# Notebook: a nanobody against a DUF7149 domain-containing protein

Target, DUF7149 domain-containing protein from *Staphylococcus pseudintermedius* (possibly one domain of it): MMSKEKLNTKAFQEIIAYYLNERLIYKNLEIKKVIITNGLSWFIIEAKEIEKYFFKNKNLIDLVTKFYNNQLSSNKTDFLYSEVIAPEIDKSIEKGITIAHFDLRHALKQGDKIEIKKII

Starting binder, a nanobody (VHH), numbered sequentially like the target: QVQLQESGGGLVQAGGSLRLSCAASGRTDSILAVGWFRQAPGTEREFVAAILWSSGSTYYADSVKGRFTISIDKAKNTVYLQMNSLKPEDTAVYYCAALALDEYSDEYLYWGQGTQVTVSS

This is the structural model for those sequences.
Amino acid sequence: MMSKEKLNTKAFQEIIAYYLNERLIYKNLEIKKVIITNGLSWFIIEAKEIEKYFFKNKNLIDLVTKFYNNQLSSNKTDFLYSEVIAPEIDKSIEKGITIAHFDLRHALKQGDKIEIKKII
Amino acid sequence: QVQLQESGGGLVQAGGSLRLSCAASGRTDSILAVGWFRQAPGTEREFVAAILWSSGSTYYADSVKGRFTISIDKAKNTVYLQMNSLKPEDTAVYYCAALALDEYSDEYLYWGQGTQVTVSS
Repeated sequence: MMSKEKLNTKAFQEIIAYYLNERLIYKNLEIKKVIITNGLSWFIIEAKEIEKYFFKNKNLIDLVTKFYNNQLSSNKTDFLYSEVIAPEIDKSIEKGITIAHFDLRHALKQGDKIEIKKII
Repeated sequence: QVQLQESGGGLVQAGGSLRLSCAASGRTDSILAVGWFRQAPGTEREFVAAILWSSGSTYYADSVKGRFTISIDKAKNTVYLQMNSLKPEDTAVYYCAALALDEYSDEYLYWGQGTQVTVSS
């Protein structure tokens, strides 16, 4: 489960893969934000952050494109998530991707945002 | 953006009931979840109950389970908190809050101004 202490989860990997598929295959520019939640804990990532750290990463986009064109040795989605996207999530966290986090059980101030490299 | 207005607070004897309303206006199509919170003097604001707008899934603090029921009337854009078997320790200002996704704002959390609930013994 995604938490402030463990961000690089399958849920995060899946939502990034979803965003990139929409951008690459369907040329969809209308996704403004993505959400990861269990109902009480909410992580929100703005599209501009995903563009900055993932879509503008030419090496990542090349690998993702080759994956969908069956030009890699594996066509399994577990490969895409764990071997292609997960390492880039780690890099984005090191570089300071902005992720908004809200926990409805804790009355958070408006606009609480976390620069991930500042989480201890 | 979303505006929230609470109503239904008041004075009630222990064992009594009240129903609070949280009427939402503005960009109500952007609401993801609504919660009720309460704050007694000298304490931190604490969670009471929440409801997910789309699924209707509900969540309660342990101190109110079995006594309070959160519900939603989507047609009226209104969330209710039915409070039964009230106790003096339920005395507080009750606030509703909405988590809403606004395409044009970095602000996601919107608060009402609160309604007083006083439970006398």

No binding was measured for this notebook: every structure and every outcome below was computed.

## 1. Y59R and E107Y

Following Y59R and E107Y, the predicted binder–target complex showed severely impaired binding, so the starting design remained the parent. In the parent, CDR2 residue Y59 packed on target G39 and L40, and CDR3 residue E107 packed on target Q110. The mutant gave no reliable pose, so its new contacts are unknown. Losing the Y59 ring beside L40 may have contributed, but the two mutations were not separated.

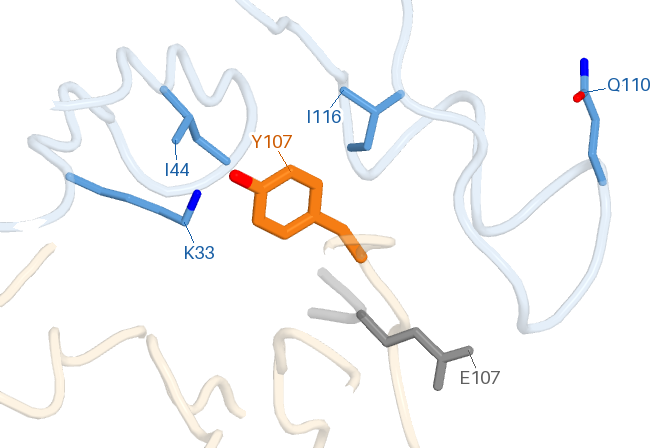
Close-up of E107Y with target residues K33, I44, Q110 and I116; the old side chain is gray, the new one orange and the target blue. Each close-up shows one of several predicted models, with close polar atoms joined by dashes; the discussion ignores those that don't recur across predictions.

## 2. Y59I and L109P

The modeled complex suggested that Y59I and L109P, versus the parent, greatly loosened binding to the target. The parent was kept. Y59 had packed on target G39 and L40. L109, late in CDR3, had packed on target L108, and its backbone had made an H-bond to Q110. No trustworthy placement emerged for the mutant. Proline has no backbone NH to offer and stiffens the chain, which may have disturbed this stretch of CDR3.

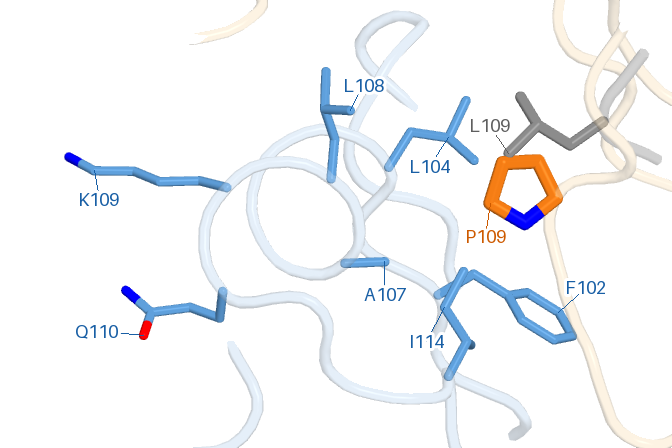
Close-up of L109P with target residues F102, L104, A107, L108, K109, Q110 and I114.

## 3. Y108I and L109E

Introduced into this binder, Y108I and L109E were together predicted to be a major setback for binding, and the parent stayed in place. Y108 had been a CDR3 centerpiece, packing on target K33, I44, A100 and F102 and making an H-bond to E46. L109 had packed on target L108. The mutant's interface could not be modeled with confidence. Isoleucine has neither ring nor hydroxyl, so it probably could not replace what Y108 supplied; E109 also put a charge where a greasy side chain had been.

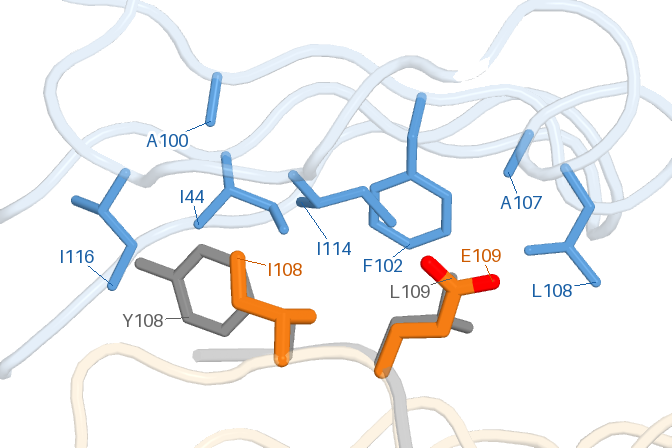
Close-up of Y108I and L109E with target residues I44, A100, F102, A107, L108, I114 and I116.

## 4. D102T and Y108T

Following D102T and Y108T, the predicted complex showed much poorer binding, and the parent was retained. D102 in CDR3 had made an H-bond to target K33 through its backbone, while Y108 had combined packing on K33, I44, A100 and F102 with its H-bond to E46. The new contacts were left unresolved. Threonine keeps a hydroxyl but is small and has no ring, so T108 probably left much of the packing surface unfilled.

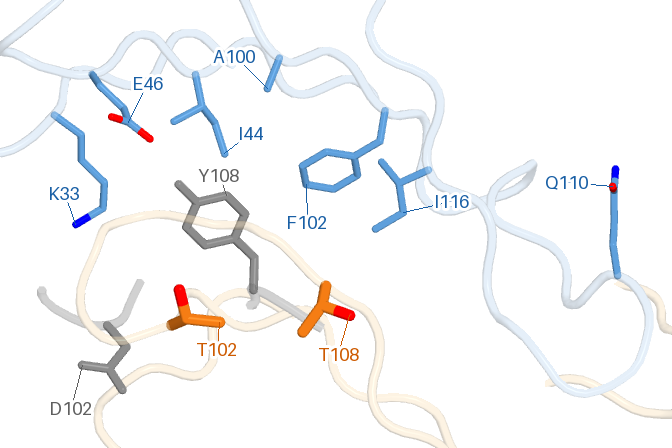
Close-up of Y108T and D102T with target residues K33, I44, E46, A100, F102, Q110 and I116.

## 5. A33R and L109F

The modeled complex suggested that A33R and L109F, versus the parent, loosened binding to the target by a wide margin. The parent carried on. A33 in CDR1 had only grazed target W42 and L104; L109 had packed on L108 and made a backbone H-bond to Q110. Where the mutant's side chains settled is uncertain. Arginine is long and charged, and may have been too big for the spot the small alanine had filled. The share owed to F109 cannot be told.

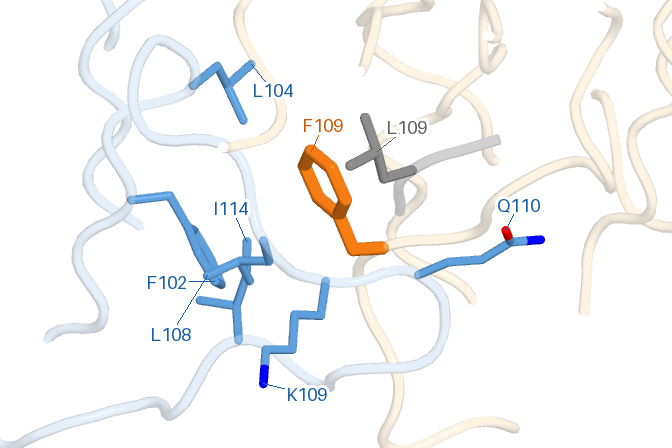
Close-up of L109F with target residues F102, L104, L108, K109, Q110 and I114.

## 6. Y108K and L109I

Introduced into this binder, Y108K and L109I were predicted to be a large setback for binding, so the parent did not change. Y108 had packed on target K33, I44, A100 and F102 and made an H-bond to E46, with L109 beside it on L108. No dependable pose was found for the mutant. Lysine removed the ring and placed a second positive charge near target K33, a likely source of trouble. L109I was a much milder change, though it was not tested alone.

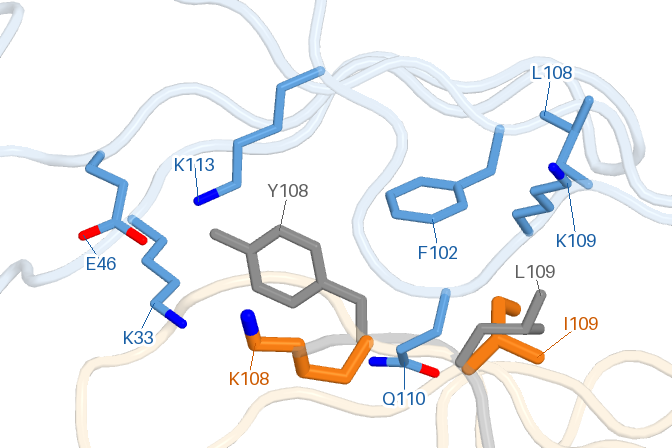
Close-up of Y108K and L109I, laid onto the earlier design's pose, with target residues K33, E46, F102, L108, K109, Q110 and K113.

## 7. L32F and L101E

Following L32F and L101E, the predicted complex showed impaired binding, a clear loss though a smaller one than those before. The parent was kept. In CDR1, L32 had packed on target W42; in CDR3, L101 had packed on K33, I35 and I44. The mutant's contacts could not be assigned. Glutamate might have been drawn to K33, but burying its charge against I35 and I44 was probably costly.

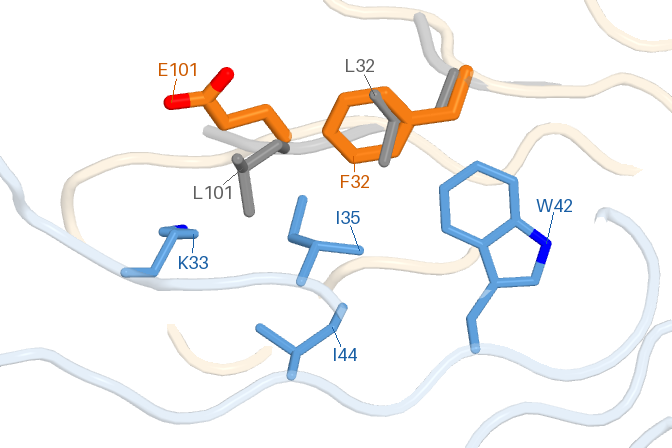
Close-up of L32F and L101E with target residues K33, I35, W42 and I44.

## 8. L101I and L109Y

The modeled complex suggested that L101I and L109Y, versus the parent, tightened binding to the target. The gain was clear, and this mutant became the new parent. I101 still packed on target I35 and I44 but no longer on K33. Y109 still packed on L108, though the backbone H-bond to Q110 was gone. Elsewhere, A33 and L99 now packed on L104, and F37 moved from L104 to H106. The wider contact with L104 may account for the gain; neither mutation can claim it alone.

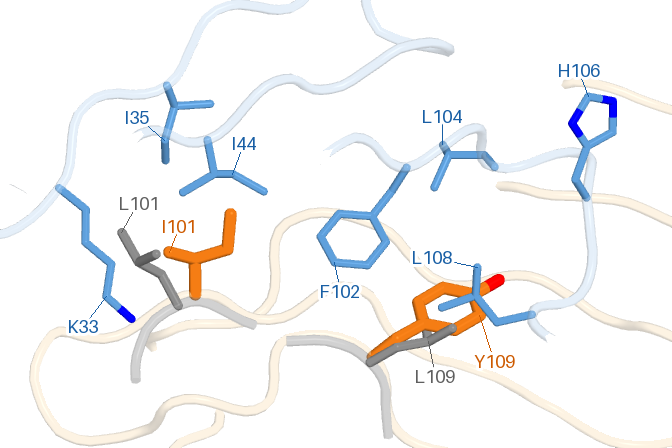
Close-up of L109Y and L101I with target residues K33, I35, I44, F102, L104, H106 and L108.

## 9. Y59M and Y108R

Introduced into this binder, Y59M and Y108R were predicted to be a severe setback for binding, and the parent from mutant 8 was retained. There, Y59 had packed on target L40, and Y108 had kept its packing on K33, I44, A100 and F102 and its H-bond to E46. The mutant's binding mode stayed unclear. Arginine lacks tyrosine's ring and brings a positive charge close to target K33, which probably hurt.

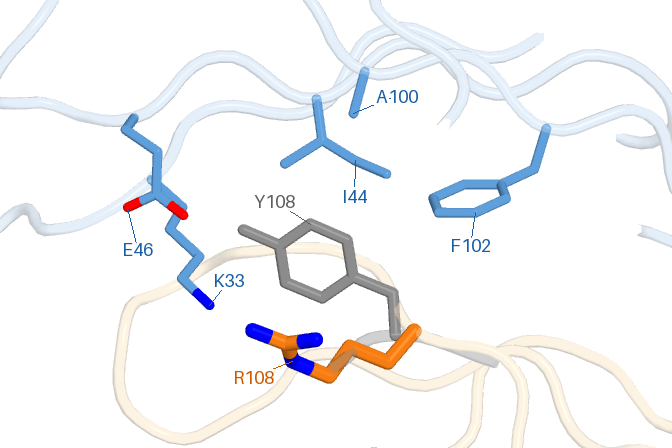
Close-up of Y108R, laid onto the earlier design's pose, with target residues K33, I44, E46, A100 and F102.

## 10. Y108W and Y109G

Following Y108W and Y109G, the predicted complex showed heavily impaired binding, and the parent stood. Y108 had packed on target K33, I44, A100 and F102 with an H-bond to E46, and Y109 had packed on L108. No firm contacts could be read for the mutant. Tryptophan is aromatic but bulkier and lacks the tyrosine hydroxyl, while glycine removed the side chain at 109 altogether. Either change could have been damaging.

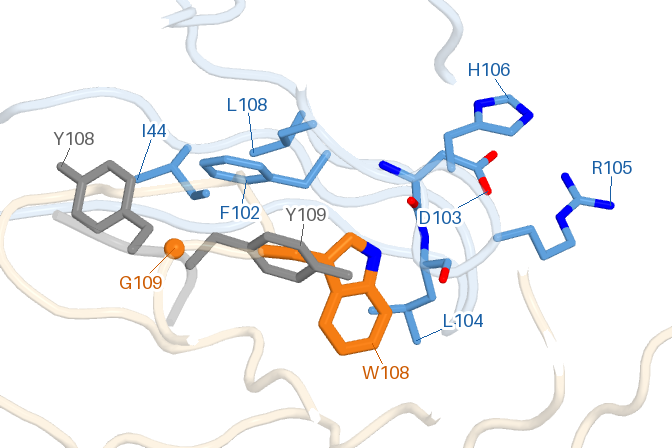
Close-up of Y108W and Y109G, laid onto the earlier design's pose, with target residues I44, F102, D103, L104, R105, H106 and L108.

## 11. A33V and L99I

The modeled complex suggested that A33V and L99I, versus the parent, loosened binding to the target severely. The parent was kept. A33 had packed on target L104, and L99, at the start of CDR3, on W42, F102 and L104. The mutant's arrangement could not be settled. Both replacements were still hydrophobic, so lost greasiness does not explain the result; tight space around A33 is one possibility.

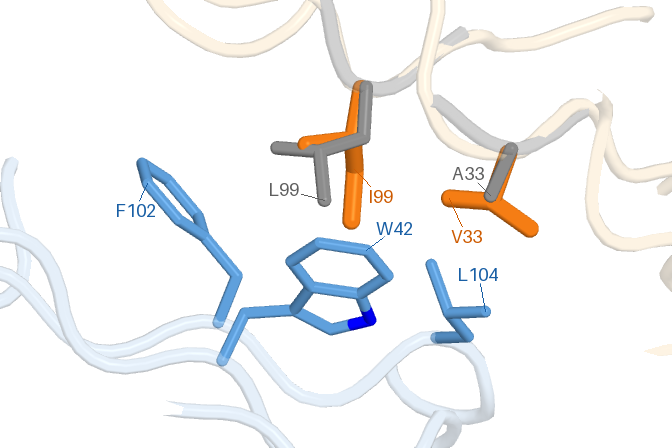
Close-up of L99I and A33V, laid onto the earlier design's pose, with target residues W42, F102 and L104.

## 12. Y108L and Y109N

Introduced into this binder, Y108L and Y109N were predicted to be a large setback for binding, leaving the parent as it was. Y108 had again supplied packing on target K33, I44, A100 and F102 plus the H-bond to E46, and Y109 had packed on L108. The model offered no clear picture of the replacements. Leucine is greasy but has no ring or hydroxyl, so it probably could not do both of Y108's jobs.

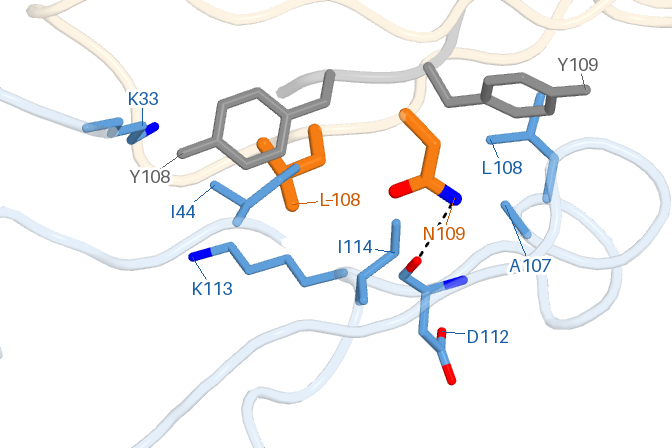
Close-up of Y108L and Y109N with target residues K33, I44, A107, L108, D112, K113 and I114.

## 13. D29F and L52V

Following D29F and L52V, the predicted complex showed greatly improved binding, and this mutant became the parent. V52 in CDR2 packed on target W42 as well as G39, which L52 had already touched. L32 gained I35, A33 gained W42 and A50 gained L104. There were losses too: I101 left I35 and I44, and D102 gave up its backbone H-bond to K33. Residue 29, in CDR1, had no steady target contact before or after, so the contacts do not show what F29 contributed. Fuller packing around W42 is a plausible reason for the gain.

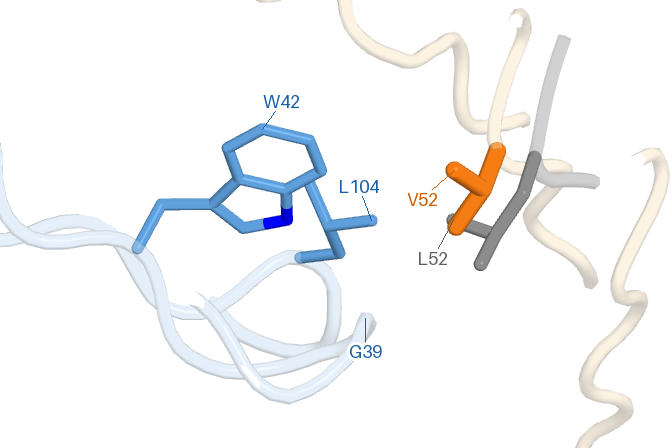
Close-up of L52V with target residues G39, W42 and L104.

## 14. Y59K and L99S

The modeled complex suggested that Y59K and L99S, versus the parent, loosened binding to the target dramatically. The parent from mutant 13 was retained. In it, Y59 had packed on target G39 and L40, and L99 on W42, F102 and L104. The mutant could not be placed with confidence. Serine is small and polar, a probable poor match for that hydrophobic trio, and lysine also removed the ring at 59.

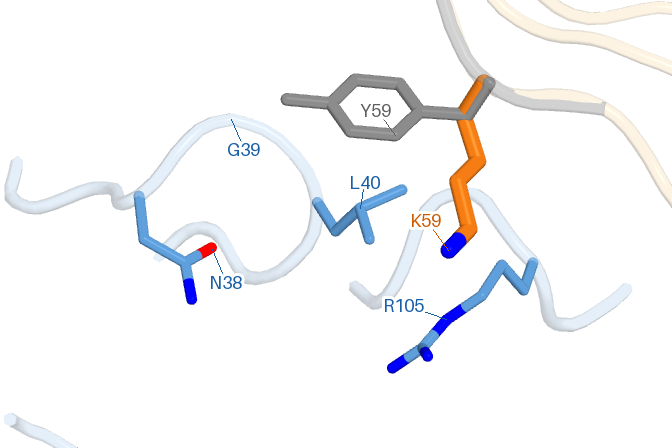
Close-up of Y59K, laid onto the earlier design's pose, with target residues N38, G39, L40 and R105.

## 15. L99I and Y109F

Introduced into this binder, L99I and Y109F were predicted to be a setback for binding, clear but not among the largest. The parent was kept. I99 held the same target contacts as L99: W42, F102 and L104. Y109 had packed on F102 and L108, and its side chain had made an H-bond to the backbone of H106. F109 packed on F102 and L104 instead, without that bond. The missing hydroxyl is a likely part of the loss, despite a new H-bond from Y59 to the backbone of N38.

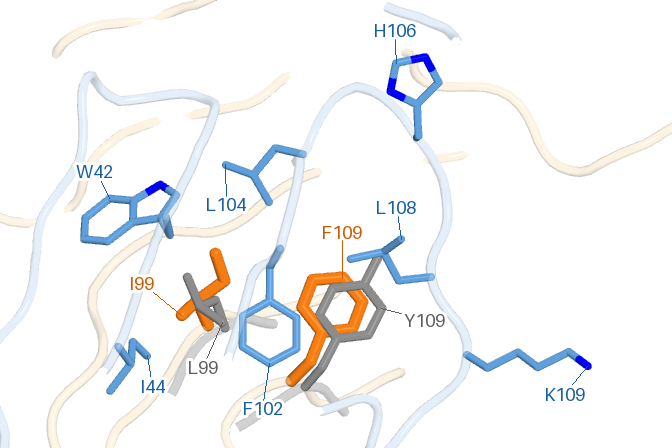
Close-up of Y109F and L99I with target residues W42, I44, F102, L104, H106, L108 and K109.

## 16. A33K and L99F

Following A33K and L99F, the predicted complex showed drastically impaired binding, and the parent stood. A33 had packed on target W42 and L104, and L99 on W42, F102 and L104. In the mutant the binder sat elsewhere on the target: K33 formed a salt bridge with E22 and packed on Y26, while F99 packed on N21, Y68 and T77. A long, charged lysine probably did not suit the hydrophobic spot that A33 had occupied.

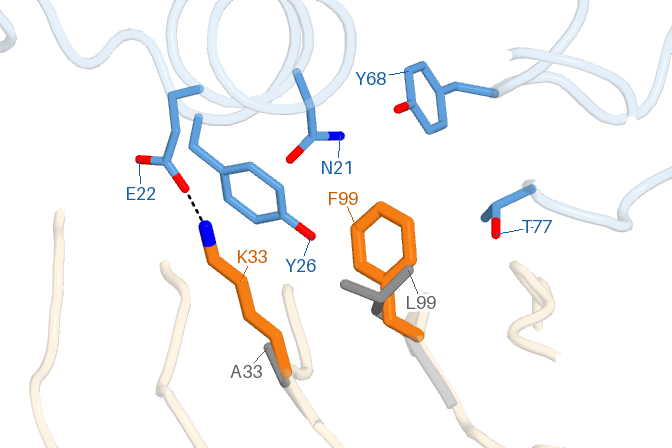
Close-up of L99F and A33K, the old binder laid onto the new pose, with target residues N21, E22, Y26, Y68 and T77.

## The design at the end

The best design was mutant 13, which carried D29F, L52V, L101I and L109Y. It was predicted to bind far better than the start, with moderate confidence in its modeled interface.

Final binder: QVQLQESGGGLVQAGGSLRLSCAASGRTFSILAVGWFRQAPGTEREFVAAIVWSSGSTYYADSVKGRFTISIDKAKNTVYLQMNSLKPEDTAVYYCAALAIDEYSDEYYYWGQGTQVTVSS

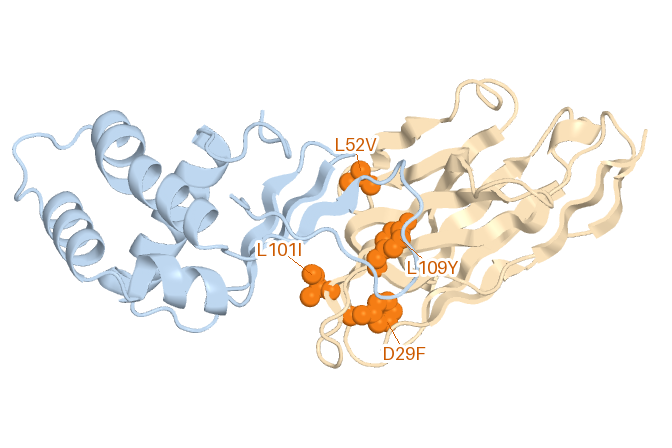
The whole final complex, target pale blue and binder pale orange, with the side chains that differ from the start as orange spheres.

## What this target wants from a binder

The predictions favor a hydrophobic binder surface against target W42, F102 and L104, with a few polar contacts at its edge. At 108 they favor tyrosine, whose ring and hydroxyl together served K33, I44, A100, F102 and E46. Six replacements (I, T, K, R, W and L) all fared far worse, though always alongside a second mutation.

At 109, tyrosine looks best: it packed on F102 and L108 and reached the backbone of H106. Phenylalanine, which lacks the hydroxyl, did worse in both of its pairings. At 99, leucine is the safer choice; isoleucine kept the contacts but appeared only in losing pairs, as did serine and phenylalanine. At 33, a small alanine is favored, since valine, arginine and lysine all came with large losses. At 59, tyrosine is favored beside G39 and L40, with R, I, M and K all in failed pairs.

Valine at 52 and isoleucine at 101 arrived in winning pairs, so their own shares are unproven, as is that of F29. The predictions advise against charge at 33, 101 and 108, and against trading away the tyrosines at 59, 108 and 109.